# Reading the interface of a minibinder against an archaeal SRPBCC protein

A tryptophan in a loop near the C terminus is the landmark of this site on the target, an SRPBCC family protein from Archaea. Against it lies the first helix of an 86-residue minibinder.

Target sequence: MQRYEKKIKIESSPEKIYNIVLDDFNTPKWNPTVSAVIETENNKIQLDTDLGGFTITNTETDENKSVIWRMEESDLESIEYILTPKTKATEVTICIEFDNKKLLKLLKKTANLCLTGLKNYIEFIEKGGDPELYNKWDLLVTP

Starting binder: MESEEERRRRARRRRREITKELLAELLAEEFGEDKDEISRLLDEGKDSPRALRKLRLLEERFRASGSSIPLVELALAFMRRYLTED

Structure prediction before any mutation:
């Protein structure tokens, strides 16, 4: 079991960030790596990504502090967001657990895209931006 | 002011570039290939003979390995689509 963590500071409250991260079906609006979210048979959630589909088997939460998605039959075991309050900001940590060491470099890039996408979206809203007008690609730099 | 169509075209280009980089990283790590070479082959684009030859070699190596890693299968399928379709 391999584990990768990356942190970013987002100028927003833990509560607002938590509610956005928890809202599975809104994920394609802000996360560059997710194109769609689908409810499958048996009420499971599937994330359609550029790297394939991931079926979430279980979601564990600690209100305003963390969200963990666990996946089945996947190259990824889990994705967790941890929210740590800071002065005028929240430190957001993404934790990814996986078995195949060959995925590390890919997951570092993916984690950076997820965190940057989240930061850009939330700070756009904090500055009074209209979520209906948000374009998640406008602020991203191609690697 | 940028039109809606121009905005959509820009979004598609950025998505393709990001996907290309993730694809090159995955294939390079799985097959012990040079990421920059894979990226350059993808940049040659549709119907590149060099890129298609490399793709065929990677597909054969994957099949011969007996591996069934879903991400690698998807990456190879995406590379084929990237090189043969527009």
């Amino acid at each position: 079991m391999q584990r990768y963590e990356k942190k970013i500071k987002i100028e927003s409250s833990p509560e607002k960030i938590y509610n956005i991260v928890l809202d599975d079906f809104n994920t394609p609006k802000w996360n560059p790596t997710v194109s769609a979210v689908i409810e499958t048979e048996n009420n499971k959630i599937q994330l359609d990504t550029d790297l394939g589909g991931f079926t979430i088997t279980n979601t564990e939460t600690d209100e305003n502090k963390s969200v963990i998605w666990r996946m089945e039959e996947s190259d990824l075991e889990s994705i967790e967001y941890i929210l740590t309050p800071k002065t005028k900001a929240t430190e957001v940590t993404i934790c990814i657990e996986f078995d195949n060491k060959k995925l590390l470099k890919l997951l570092k890039k993916t984690a950076n895209l997820c965190l940057t996408g989240l930061k850009n979206y939330i700070e756009f809203i904090e500055k009074g931006g209209d979520p209906e007008l948000y374009n998640k690609w406008d602020l991203l730099v191609t690697p | 002011m940028e039109s809606e169509e121009e905005r959509r075209r820009r979004a598609r280009r950025r998505r393709r570039e990001i996907t290309k980089e993730l694809l090159a990283e995955l294939l390079a790590e799985e097959f012990g290939e040079d990421k920059d070479e894979i990226s350059r082959l993808l940049d040659e684009g549709k119907d590149s003979p060099r890129a298609l030859r490399k793709l065929r070699l990677l597909e054969e190596r994957f099949r011969a390995s007996g591996s069934s890693i879903p991400l690698v299968e998807l990456a190879l399928a995406f590379m084929r689509r990237y090189l043969t379709e527009d």

Binder residues Ala11, Arg14, Arg15 and Ile18 gather around that tryptophan, Trp137. Further along helix 1, Leu22, Leu26 and nearby glutamates meet a target helix rich in leucine and lysine, while Leu71 on helix 4 reaches the target's Leu51, Asp75 and Leu103. All structures and binding effects here are computed, and only experiment could confirm them. Each variant is built on the running best and compared with it.

## 1. Arg15→Tyr

With Arg15→Tyr, the design ranks far lower than the start. Arg15, on helix 1, forms a salt bridge with target Asp50 and lies against Trp137; the variant cannot be placed reliably on the target. A tyrosine ring might suit the tryptophan, but it offers the aspartate no positive charge, which is the likely problem. Arginine stays.

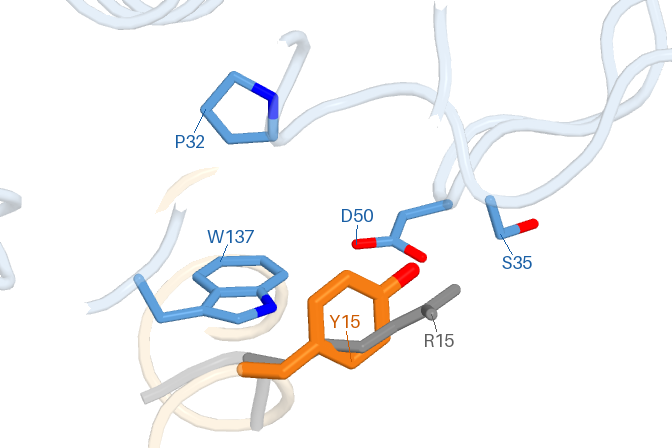
Arg15→Tyr laid onto the earlier pose, with the old side chain gray, the new one orange, and target Pro32, Ser35, Asp50 and Trp137 blue. Dashes in these pictures mark polar contacts in a single prediction; the description keeps to bonds found in a majority of the models.

## 2. Glu17→Arg/Leu71→Arg

Glu17→Arg/Leu71→Arg is predicted to diminish binding sharply and is dropped. Glu17 rested against target Thr142, while Leu71 touched Leu51 and Leu103 and hydrogen-bonded to Asp75 through its backbone. No dependable binding mode remains. Putting a charge among leucines is plausibly costly, though the two substitutions cannot be separated here.

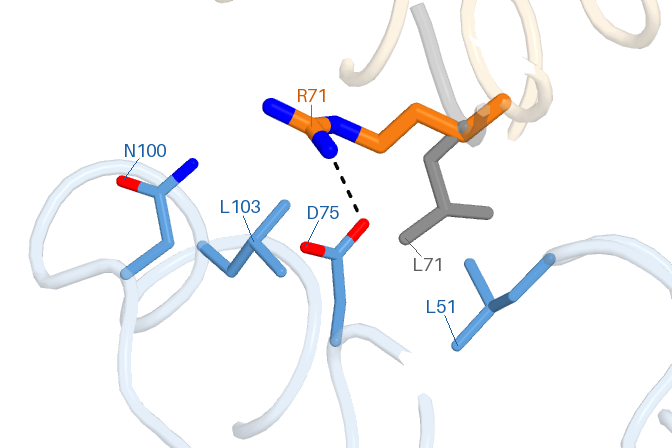
Leu71→Arg with target Leu51, Asp75, Asn100 and Leu103.

## 3. Leu23→Val

Leu23→Val comes out ahead in the prediction and becomes the running best. This helix 1 leucine had no persistent target contact, and valine only grazes Leu51. Elsewhere, binder Arg14 gains a hydrogen bond to the Leu140 backbone and Glu21 settles against Lys109, while Leu71 leaves Leu51. The benefit may be indirect, with the smaller side chain letting the helix sit differently.

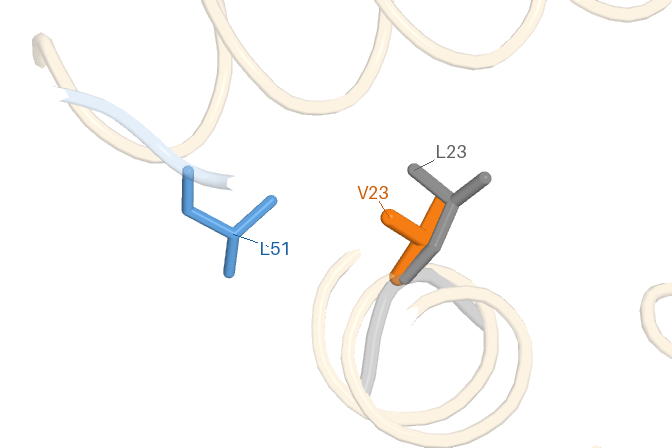
Leu23→Val beside target Leu51.

## 4. Ile69→Ser

Ile69→Ser ranks about level with the running best. In this binder loop, isoleucine skims target Asp75 and Asn100, whereas serine hydrogen-bonds to Asp75. A polar bond at the rim may do little more than replace one with water. Isoleucine is retained.

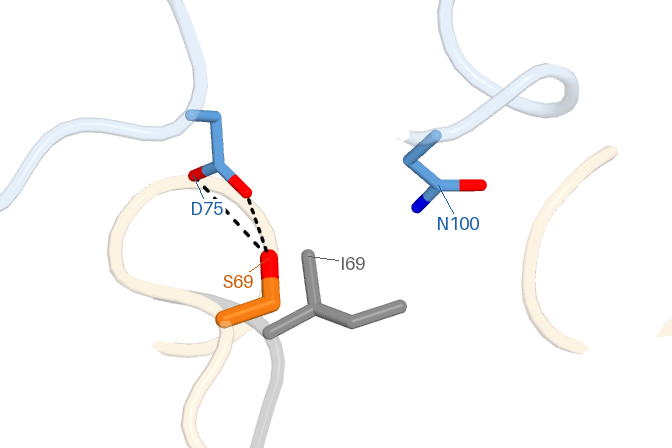
Ile69→Ser with target Asp75 and Asn100.

## 5. Arg14→Tyr/Ile69→His

Arg14→Tyr/Ile69→His makes a much poorer predicted binder, and neither substitution is kept. Arg14 lay along target Trp137 and hydrogen-bonded to the backbone of Trp137, Asp138 and Leu140; the variant finds no convincing placement. Since Ile69 was peripheral, suspicion falls on a rigid ring replacing a flexible chain at position 14, but the histidine may contribute.

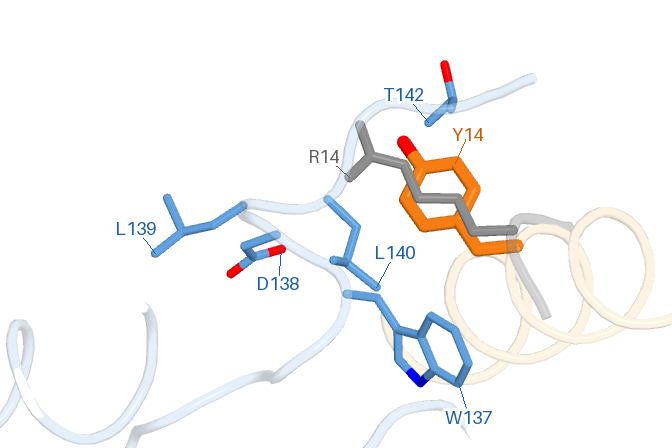
Arg14→Tyr with target Trp137, Asp138, Leu139, Leu140 and Thr142.

## 6. Glu21→Asp

Glu21→Asp is predicted to boost binding and is carried forward. The shorter acid on helix 1 preserves the salt bridge to target Lys109 and the contact with Pro143. Binder Leu71 regains Leu51, and Arg14 picks up Thr142 while losing its bond to Leu140. These small shifts do not clearly explain the gain.

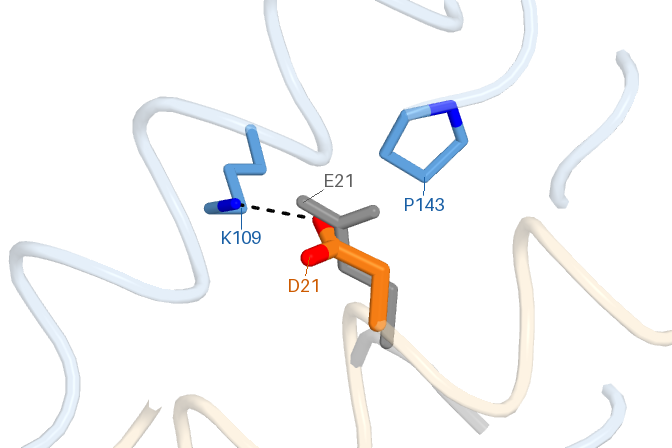
Glu21→Asp with target Lys109 and Pro143.

## 7. Arg14→Lys/Ser39→Arg

The pair Arg14→Lys/Ser39→Arg ranks higher, and both join the running best. Lysine keeps the hydrogen bonds to the target backbone at Trp137 and Asp138 and restores the one at Leu140, a natural role for an ammonium group among carbonyls. On helix 2, Arg39 just reaches target Pro143, where serine had no lasting contact. Either substitution could be responsible.

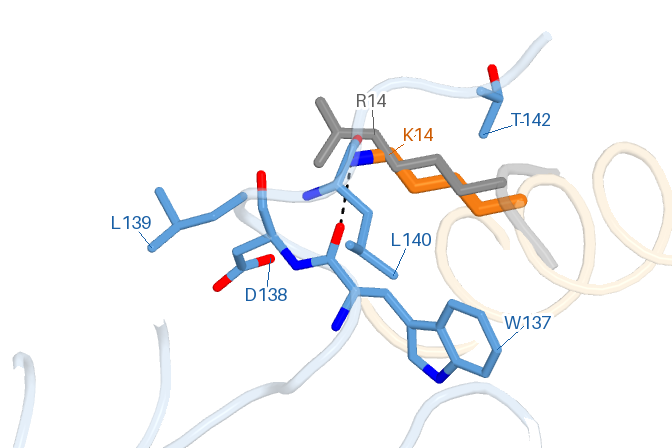
Arg14→Lys with target Trp137, Asp138, Leu139, Leu140 and Thr142.

## 8. Ala11→Asp

Ala11→Asp gives a better predicted binder and is adopted. Aspartate maintains alanine's contact with target Trp137 and adds a hydrogen bond to Asn135, but also brings its negative charge near Asp138. The bond may help and the repulsion may offset it, so the contacts alone make an uncertain case for aspartate.

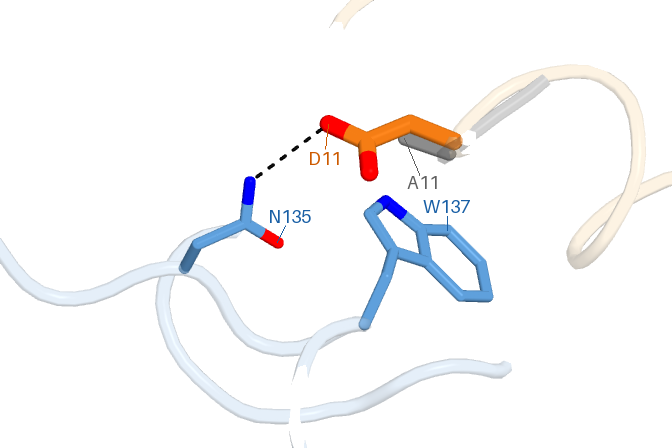
Ala11→Asp beside target Asn135 and Trp137.

## 9. Lys14→Leu/Leu26→Lys

Lys14→Leu/Leu26→Lys comes out far behind in the prediction and is set aside. The complex is no longer well defined. Leucine cannot make Lys14's hydrogen bonds to the target loop, and lysine at 26 puts a charge where leucine met target Leu106. Both are plausible liabilities, and their shares are unknown.

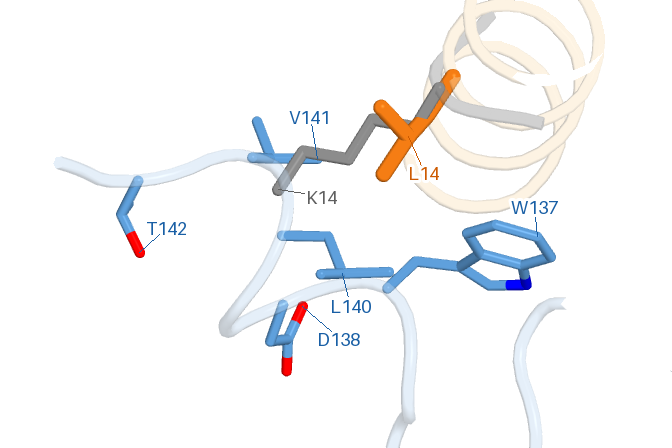
Lys14→Leu with target Trp137, Asp138, Leu140, Val141 and Thr142.

## 10. Leu71→Phe/Leu74→Gly

Together, Leu71→Phe/Leu74→Gly are predicted to boost binding, and both are kept. On helix 4, Phe71 holds the backbone hydrogen bond to target Asp75 and the contact with Leu103, giving up Leu51 but reaching Leu76 and Leu106. Gly74 only brushes Asp50 and Leu51, the latter formerly a partner of Leu74. The larger ring probably fills this hydrophobic patch well, perhaps with glycine making room, but neither substitution is tested alone.

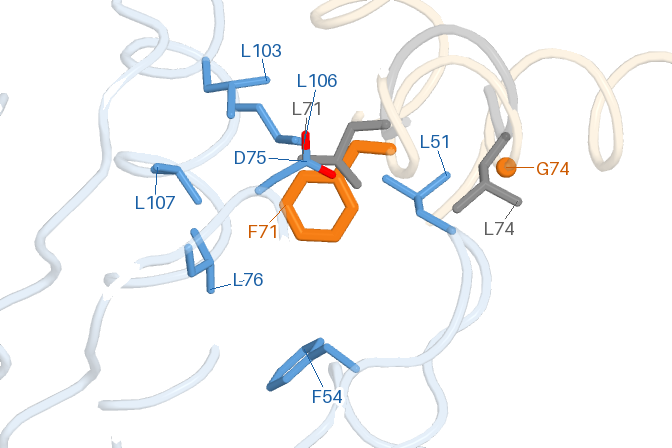
Leu71→Phe/Leu74→Gly with target Leu51, Phe54, Asp75, Leu76, Leu103, Leu106 and Leu107.

## 11. Lys14→Met/Pro70→Asn

Lys14→Met/Pro70→Asn leaves predicted binding essentially unchanged and is not adopted. Methionine loses lysine's hydrogen bonds but lies against target Trp137, Leu140, Val141 and Thr142. Asn70 trades proline's contact with target Asp75 for a backbone hydrogen bond, and binder Glu30 gains a salt bridge to Lys102. The bonds from position 14 thus appear replaceable, at least with these compensations.

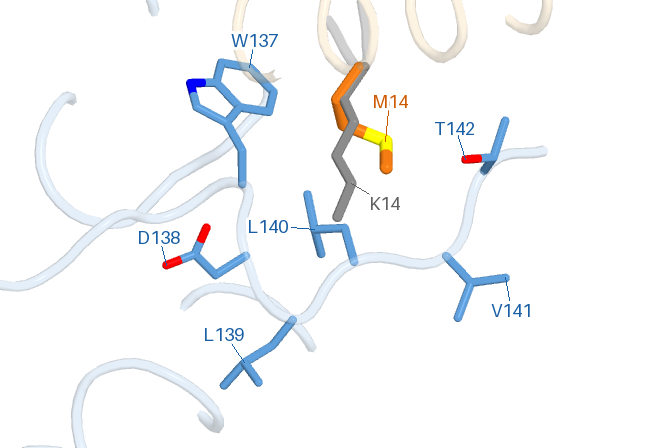
Lys14→Met along the target loop from Trp137 to Thr142.

## 12. Thr19→Ile

Thr19→Ile ranks about the same, so threonine stays. Isoleucine on helix 1 still touches target Asp50 but cannot supply threonine's hydrogen bond. Either that bond is worth little, or a new salt bridge between binder Arg7 and target Asp138 makes up for it.

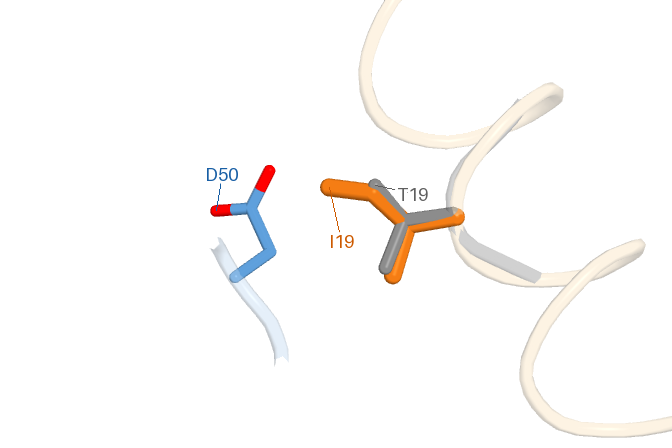
Thr19→Ile beside target Asp50.

## 13. Asp11→Ala

The reversal Asp11→Ala comes out even in the prediction. Alanine keeps the contact with target Trp137, shedding both the Asn135 hydrogen bond and the repulsion from Asp138. Those effects may cancel, though why aspartate's advantage in variant 8 is not seen here is unclear. Asp11 remains.

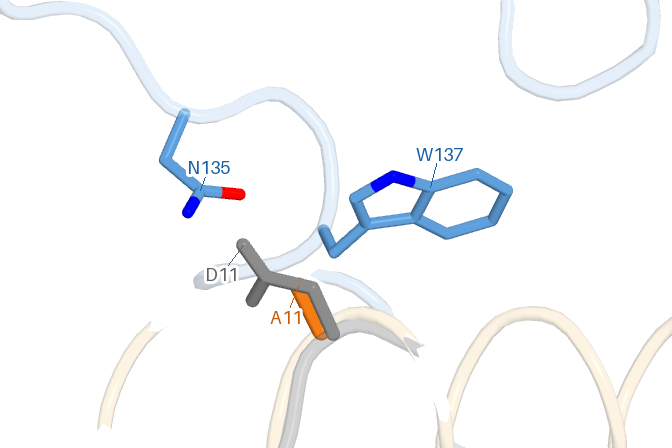
Asp11→Ala with target Asn135 and Trp137.

## 14. Lys14→Arg

Lys14→Arg yields a comparable predicted binder, and lysine is retained. Arginine bonds to the same target backbone positions and likewise touches Trp137 and Thr142. Either flexible cation seems to serve, which cautions against crediting lysine alone for variant 7.

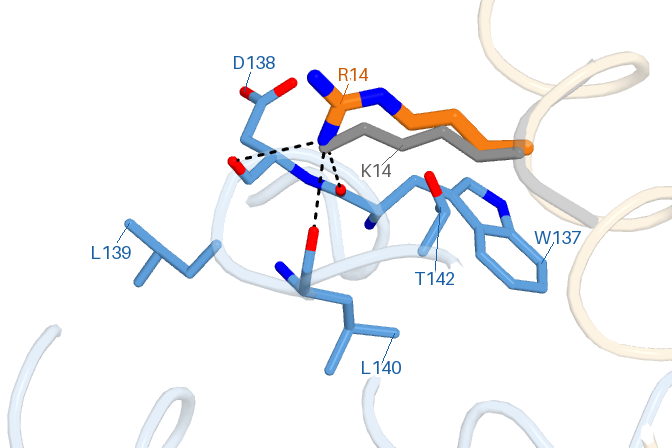
Lys14→Arg with target Trp137, Asp138, Leu139, Leu140 and Thr142.

## 15. Thr19→Glu/Glu30→Asp

Thr19→Glu/Glu30→Asp ranks lower and is discarded. Glu19 replaces a hydrogen bond to target Asp50 with a like charge close beside it. Asp30 makes a backbone hydrogen bond to target Lys102, which Glu30 scarcely reached. Because isoleucine was tolerated at 19, repulsion is a likelier cause than the lost bond, although Asp30 cannot be excluded.

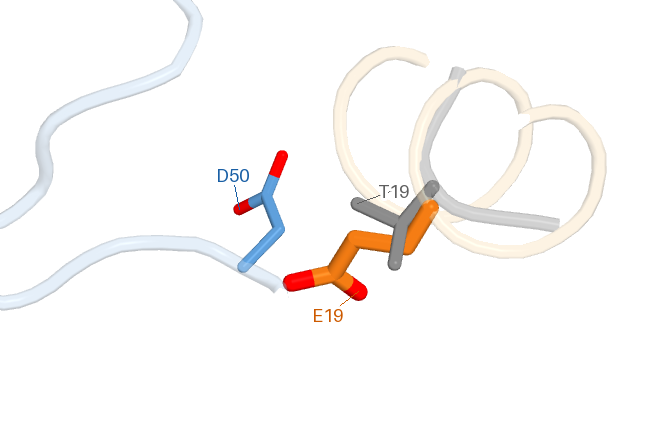
Thr19→Glu beside target Asp50.

## 16. Glu25→Ile

Predicted binding holds steady with Glu25→Ile, and the running best is unchanged. This helix 1 position loses its salt bridge to target Lys109, but isoleucine still lies against Lys105 and Lys109 and adds Leu106. Lysines have long hydrocarbon stems, so nonpolar contact may stand in for the charge pair.

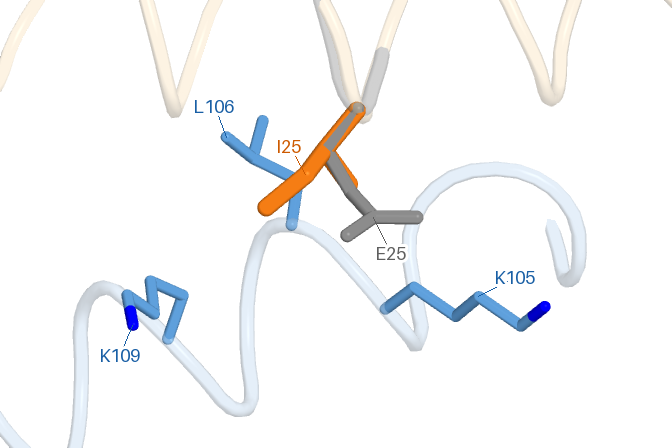
Glu25→Ile with target Lys105, Leu106 and Lys109.

## 17. Arg10→Gly

Arg10→Gly ranks alongside the running best and is not taken up. The salt bridge from position 10 to target Asp138 disappears, but binder Arg7, about a helical turn away, forms one instead. That redundancy probably masks the loss.

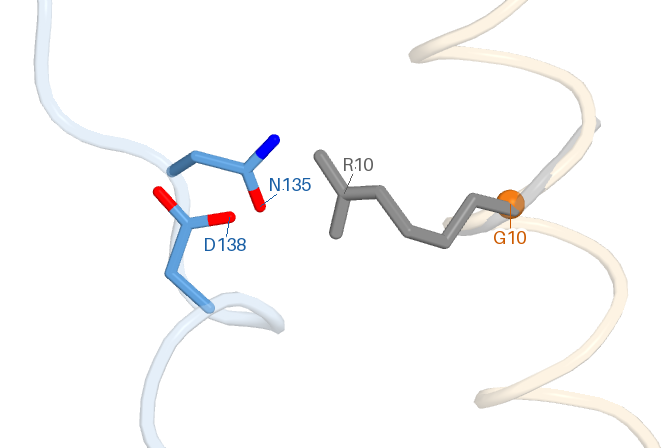
Arg10→Gly with target Asn135 and Asp138.

## 18. Glu17→Lys

Glu17→Lys comes out neither ahead nor behind in the prediction. Both side chains lean on target Thr142, suggesting that this contact is indifferent to the sign of the charge. It also points toward Leu71→Arg as the main liability in variant 2, though lysine is an imperfect proxy for arginine. Glu17 stays.

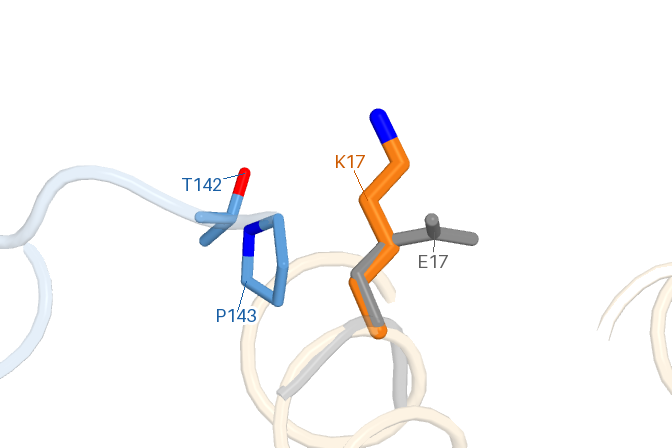
Glu17→Lys with target Thr142 and Pro143.

## 19. Asp21→Glu

Asp21→Glu makes no appreciable difference to the ranking, and aspartate is kept. Either acid pairs with target Lys109 and touches Pro143. The preference seen in variant 6 may therefore depend on the surrounding sequence more than on side-chain length itself.

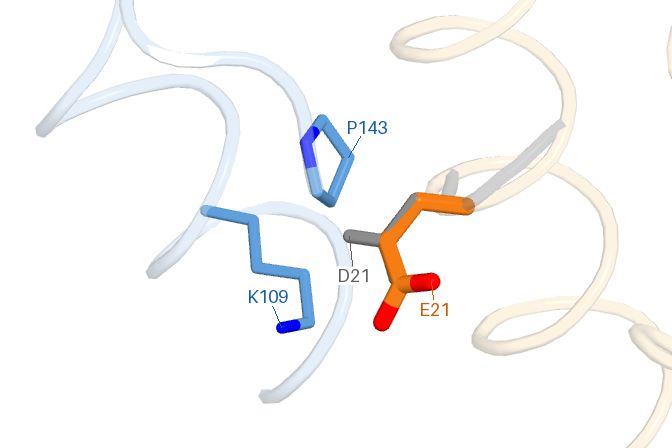
Asp21→Glu with target Lys109 and Pro143.

## What the target wants from a binder

The overall best is variant 10, which carries Ala11→Asp/Arg14→Lys/Glu21→Asp/Leu23→Val/Ser39→Arg/Leu71→Phe/Leu74→Gly. It ranks far higher than the start, and its interface is predicted with confidence.

Final sequence: MESEEERRRRDRRKRREITKDLVAELLAEEFGEDKDEIRRLLDEGKDSPRALRKLRLLEERFRASGSSIPFVEGALAFMRRYLTED

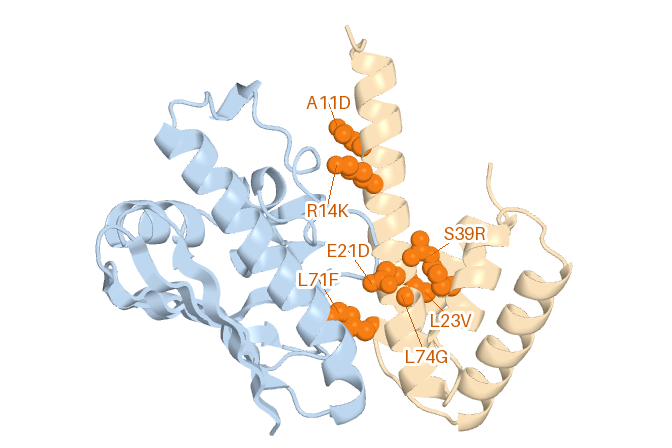
The whole final complex, with the target pale blue, the binder pale orange, and side chains that differ from the start as orange spheres.

The predictions favor a long helix linking the target's Trp137 loop to its leucine- and lysine-rich helix. At the tryptophan, they favor arginine at binder position 15, paired with Asp50, and a long, flexible side chain at 14. Lysine and arginine both serve there, as does methionine alongside Asn70. Binder Ile18, Leu22 and Leu26 supply a hydrophobic stripe running from Trp137 past Leu113 to Leu106, although none is varied alone. Beside it, either acid at 21 pairs with target Lys109, and valine is preferred to leucine at 23.

On helix 4, the favored combination is phenylalanine at 71, among the target's Leu76, Leu103 and Leu106, with glycine at 74. Binder positions 10, 11, 17, 25 and 69 are more forgiving, and 19 accepts threonine or isoleucine.

The predictions argue most directly against tyrosine at 15. Paired substitutions also suggest avoiding tyrosine or leucine at 14, an acid at 19 next to target Asp50, and a positive charge at 26 or 71, where the target presents leucines.